# A nanobody against a DUF1318 domain-containing protein

The target was a DUF1318 domain-containing protein from Dissulfuribacter thermophilus.

Target sequence: MFFVGMNYSAFAVDPIKEAKARMLKRIPAILELKQKGIVGENNRGFLELIRQDKRAKKLVDDENRDRRIIYAFISKQQGVSIDVVERLRAKQIRHKARPGEWLQDQTGRWYKKR

Starting nanobody, numbered sequentially along the chain: QVQLVESGGGLVQPGGSLRLSCAASGFTISDYNMYWVRQAPGKGPEWLSHMKLGGLNIKYTDSVKGRFTISRDNAKNTLYLQMNSLKPDDTAVYYCVAVDIFDEEIKYWGQGTQVTVSS

Every structure and binding effect described here was predicted by computation rather than measured.

## Round 1: F102->I

The binder's F102, in CDR3, packed against the target's helical residues Y71, I74, V85, L88, R89 and Q92. Replacing it with isoleucine was predicted to weaken binding greatly, and no reliable pose emerged. Isoleucine is also hydrophobic, but it probably could not span the surface covered by the flat ring.

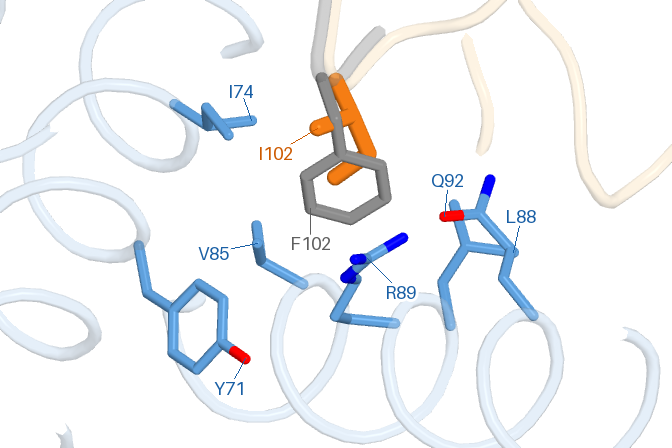
F102->I beside target Y71, I74, V85, L88, R89 and Q92, with the old side chain gray, the new one orange and target residues blue. In every panel, a dashed line is a polar contact in that particular model; the description keeps to bonds found in a majority of the models.

## Round 2: I101->N and F102->V

Both replacements fell in CDR3, where I101 lay against the target's I74, Q78 and L88, next to F102. Together they were predicted to weaken binding severely. The binder could not be placed with confidence, perhaps because one hydrophobic contact had turned polar while the other shrank.

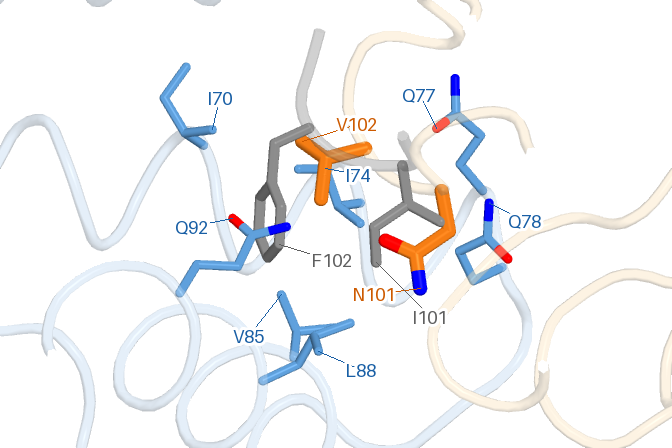
I101->N and F102->V, laid onto the earlier pose, with target I70, I74, Q77, Q78, V85, L88 and Q92.

## Round 3: N33->S

The binder's N33, in CDR1, only grazed the target's Q78. Serine left predicted binding essentially unchanged. It also grazed Q78, while in CDR2, L53 packed against that residue and G54 formed a backbone hydrogen bond with it. Binder K107 also moved away from the like-charged target K96, but these adjustments brought no net benefit.

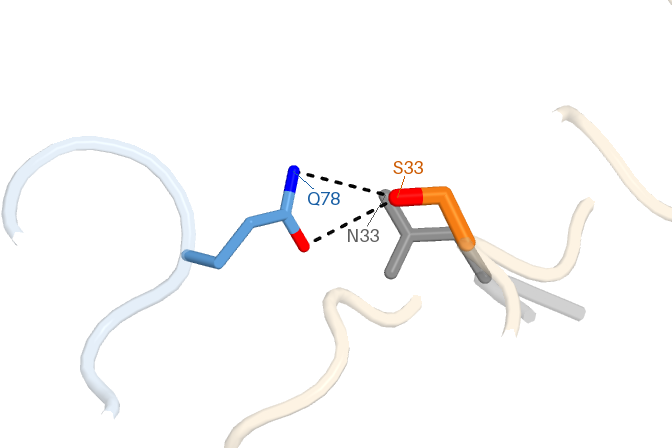
N33->S beside target Q78.

## Round 4: K52->L

In CDR2, K52 hydrogen-bonded to the backbone of the target's Q77 and packed against Q78. Leucine was predicted neither to strengthen nor to weaken binding. It made only glancing contact with both glutamines, and K107 again left target K96. The lysine's hydrogen bond appeared dispensable.

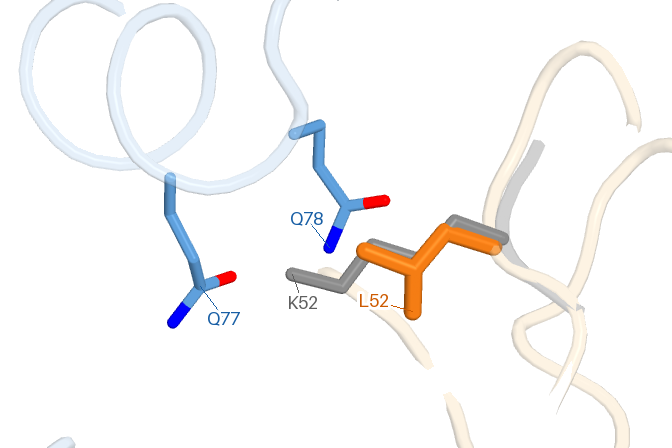
K52->L with target Q77 and Q78, the old binder laid onto the new pose.

## Round 5: I101->V

This replacement removed one carbon from the CDR3 side chain that touched the target's I74, Q78 and L88. It was predicted to strengthen binding, and the variant became the best design so far. V101 kept Q78 and L88 but lost I74. Binder L53 gained packing against target Q78 and V80, while K52 lost its hydrogen bond. The smaller side chain may have let CDR2 settle closer.

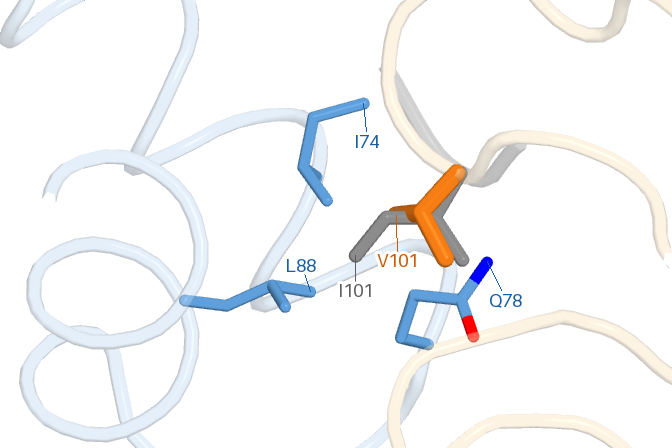
I101->V with target I74, Q78 and L88.

## Round 6: Y35->S

The binder's Y35, in CDR1, had no consistent contact with the target. Serine was predicted to strengthen binding and was carried forward alongside V101. S35 made no lasting contact either, but K52 regained its hydrogen bond to the target's Q77 backbone, and binder N57 formed one to the Q78 backbone. The effect was probably indirect, with removal of the bulky ring allowing CDR2 to adjust.

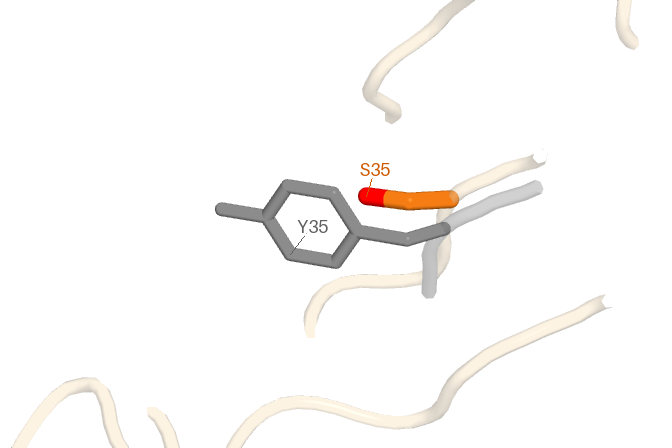
Y35->S, with no target residue close enough to be drawn.

## Round 7: N33->Q and F102->I

In the best design so far, N33 hydrogen-bonded to the target's Q78, and F102 retained its broad contact. The two replacements were predicted to weaken binding. Q33 preserved the hydrogen bond, but I102 reached only V85, L88 and R89, losing Y71, I74 and Q92.

Binder D103 gained salt bridges with target R89 and K96, and binder E104 traded its hydrogen bond to Q77 for a salt bridge with K20. The new charge pairs apparently could not make up for the lost packing, although Q33's share was not isolated.

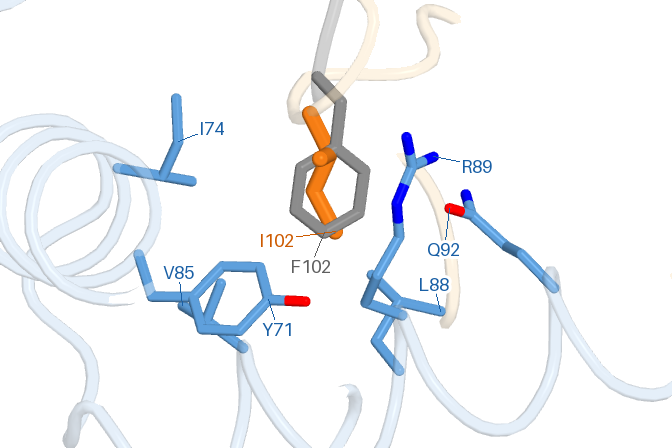
F102->I with target Y71, I74, V85, L88, R89 and Q92.

## Round 8: F102->Q

Glutamine took the place of the CDR3 ring lying between the target's Y71, I74, V85 and L88. A large weakening of binding was predicted, with no dependable pose. A flexible, polar amide was probably a poor match for this largely hydrophobic patch.

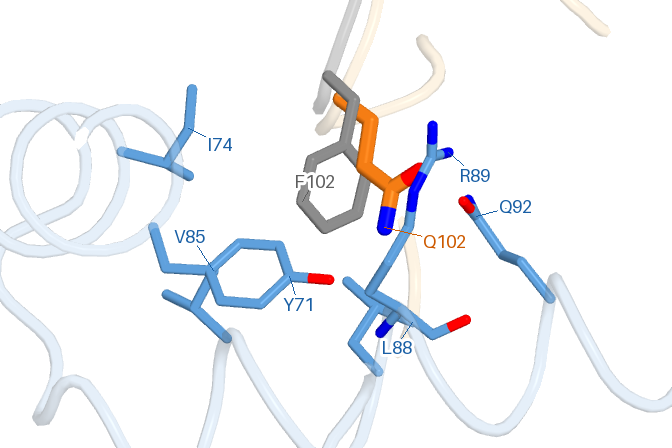
F102->Q, laid onto the earlier pose, with target Y71, I74, V85, L88, R89 and Q92.

## Round 9: N33->S

Serine was tried again at position 33, where asparagine now hydrogen-bonded to the target's Q78. Predicted binding stayed about the same, and the replacement was not kept. S33 merely brushed Q78, while V101 gained packing against target I74. The lost bond was either worth little or offset by that packing.

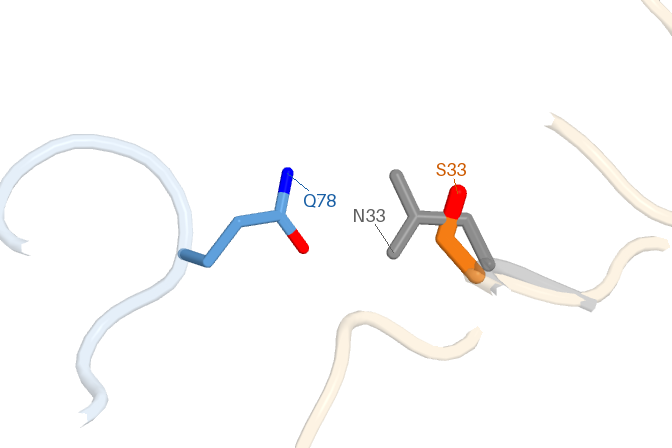
N33->S beside target Q78.

## Round 10: K52->G

This round removed the CDR2 side chain that bonded to the target's Q77 backbone and rested on Q78. No appreciable change in binding was predicted. The pose shifted, leaving G52 in faint contact with Q78, while binder L56 packed against target G79 and N57 bonded to the Q77 backbone. Neighbors seemed able to cover for the lysine.

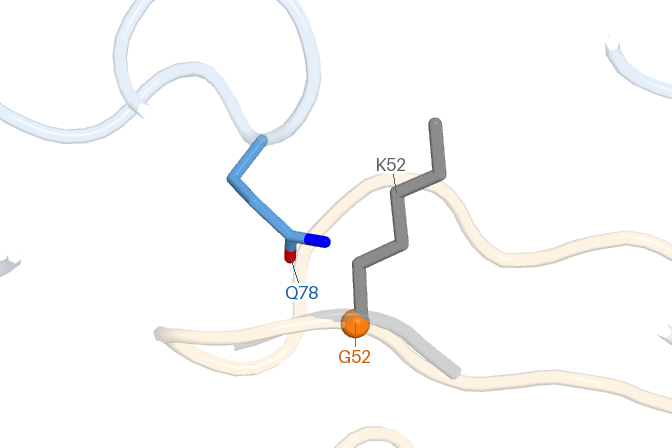
K52->G with target Q78, the old binder laid onto the new pose.

## Round 11: N33->F and D100->F

The binder's N33 and, in CDR3, D100 hydrogen-bonded to the target's Q78 and Q92, respectively. Phenylalanine at both positions was predicted to weaken binding sharply, and no trustworthy pose was found. The rings could not form those bonds and may have crowded the interface, but neither was tested alone.

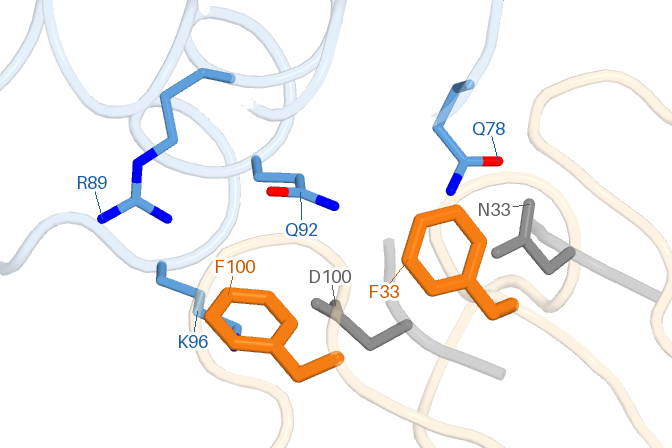
N33->F and D100->F with target Q78, R89, Q92 and K96.

## Round 12: F102->K and E104->K

In CDR3, F102 covered the hydrophobic patch and E104 hydrogen-bonded to the target's Q77. With two lysines, binding was predicted to weaken greatly, and the pose became uncertain. Losing the ring may have been enough, though added positive charge near the target's K20 and R89 could have contributed.

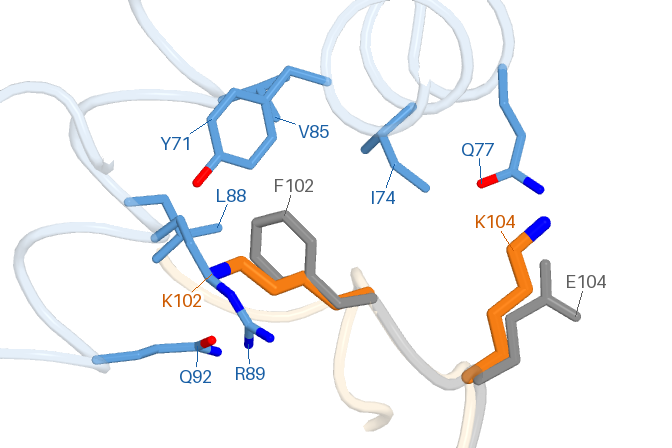
F102->K and E104->K, laid onto the earlier pose, with target Y71, I74, Q77, V85, L88, R89 and Q92.

## Round 13: N33->S and N57->I

Both binder asparagines hydrogen-bonded to the target's Q78, with N57 reaching its backbone from CDR2. The pair of replacements was predicted to strengthen binding, and both entered the best design so far. S33 lightly touched Q78, I57 skimmed Q78 and G79, and V101 gained contact with I74.

Because N33->S alone had been neutral in round 9, the gain probably came from I57 or from the combination. The contacts did not explain it, since the I74 packing had also appeared in that round.

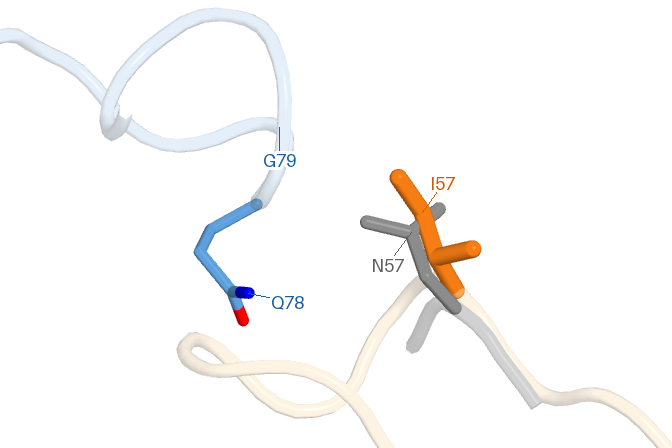
N57->I with target Q78 and G79.

## Round 14: I29->F and L56->T

Neither I29 in CDR1 nor L56 in CDR2 touched the target consistently. Replacing both was predicted to weaken binding. F29 stayed out of steady contact and T56 just reached target G79, while binder L53 lost the packing it had by then acquired against target L88. A small rearrangement of the loops may have been responsible.

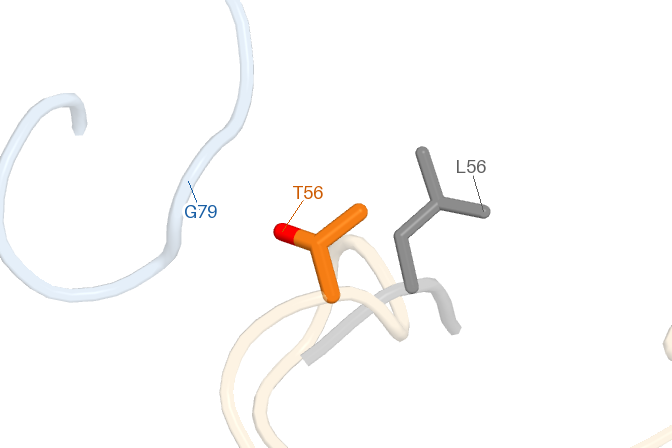
L56->T beside target G79.

## Round 15: V101->S

The binder's V101 packed against the target's I74 and Q78. Serine was predicted to weaken binding by a large margin. It kept Q78 but lost I74, suggesting that a small polar side chain could not supply the hydrophobic surface that valine or isoleucine offered here.

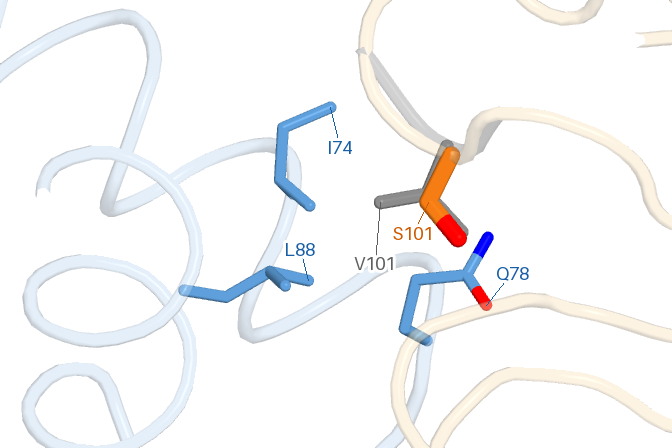
V101->S with target I74, Q78 and L88.

## Round 16: L53->I and F102->Y

The binder's L53 bonded to target Q78 through its backbone and packed against Q78, V80 and L88, while F102 occupied its usual patch. These two conservative replacements were predicted to weaken binding greatly.

The pose shifted, and I53 lost L88 while keeping its other contacts. Y102 retained all the ring's partners and added hydrogen bonds to the backbone of V85 and R89. Accommodating the hydroxyl may have displaced the binder, or isoleucine's branching may have fitted poorly; the two effects could not be separated.

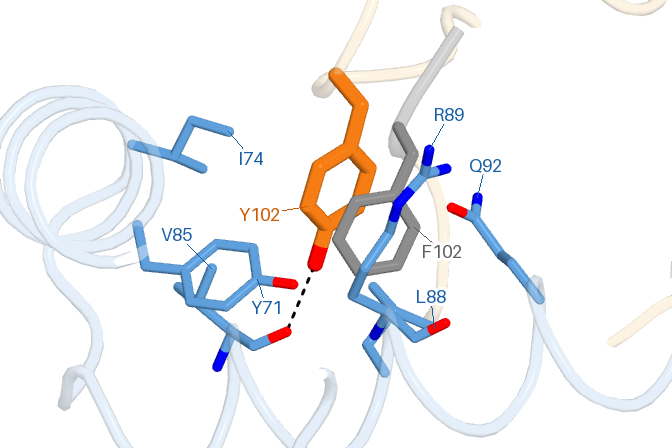
F102->Y with target Y71, I74, V85, L88, R89 and Q92.

## Round 17: I57->N and F102->W

The binder's I57, lightly touching target Q78 and G79, reverted to asparagine, and F102 became tryptophan. The prediction was for much weaker binding. N57 recovered its bond to the Q78 backbone. W102 kept the ring's packing partners and hydrogen-bonded to target Q92 and, through its backbone, to K20, but binder D100 lost its bond to Q92. The larger ring may have fitted less well, and the reversion probably also undid the gain of round 13.

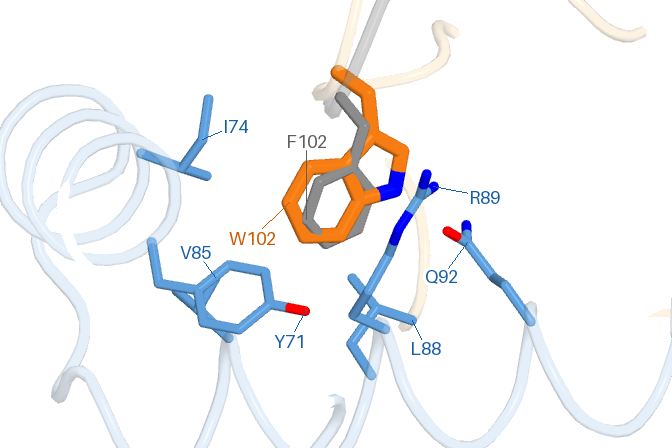
F102->W with target Y71, I74, V85, L88, R89 and Q92.

## Round 18: I29->F

The CDR1 residue I29, which had no steady target contact, was now replaced alone. Phenylalanine was predicted to weaken binding. It made no lasting contact itself, and although binder T28 gained a hydrogen bond to target K91, K52 lost its bond to Q77 and L53 again lost L88. The ring probably disturbed the neighboring loops from within, which could also account for round 14.

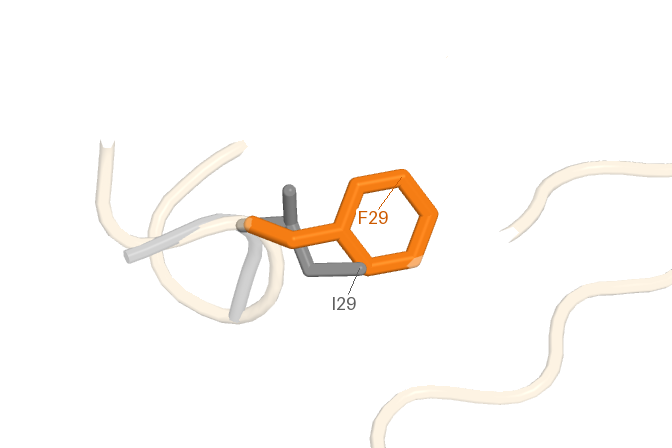
I29->F, with no target residue close enough to be drawn.

## The best design

The best design overall came from round 13 and carried N33->S, Y35->S, N57->I and I101->V. Together these were predicted to strengthen binding greatly over the starting nanobody, with a confidently modelled interface.

Final sequence: QVQLVESGGGLVQPGGSLRLSCAASGFTISDYSMSWVRQAPGKGPEWLSHMKLGGLIIKYTDSVKGRFTISRDNAKNTLYLQMNSLKPDDTAVYYCVAVDVFDEEIKYWGQGTQVTVSS

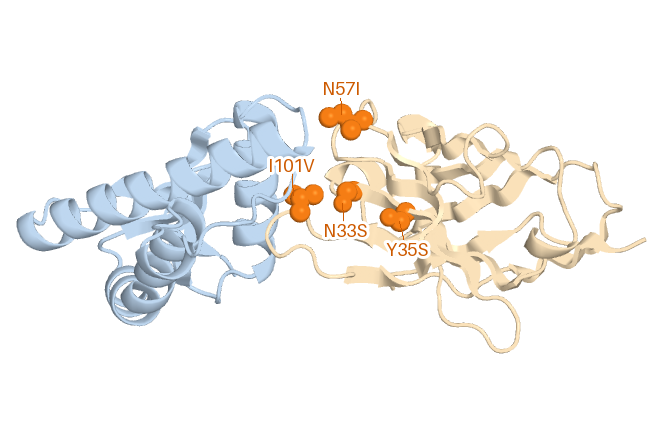
The final complex, with the target pale blue, the binder pale orange and side chains that differ from the start shown as orange spheres.

## What the target wanted from a binder

The predictions favored phenylalanine at binder position 102, against the target's Y71, I74, V85, L88, R89 and Q92. Every variant that replaced it fared worse, although tyrosine and tryptophan were tried only alongside other replacements. Position 101 favored a compact hydrophobic side chain facing I74 and Q78, with valine ahead of isoleucine and serine far behind. Binder L53 extended the packing to V80 and L88, and each variant that lost its L88 contact was predicted to bind more weakly.

Around this core, binder D31 packed on target L88 and formed a salt bridge with K91, while D100 and E104 hydrogen-bonded to Q92 and Q77; their individual worth was not tested. Position 52 tolerated leucine and glycine. Serine was favored at 35, as was isoleucine at 57 together with serine at 33.

The predictions argued against polar or charged side chains at 101 and 102, phenylalanine at 29, and paired rings at 33 and 100. Extra hydrogen bonds and salt bridges did not rescue designs that disturbed the hydrophobic core.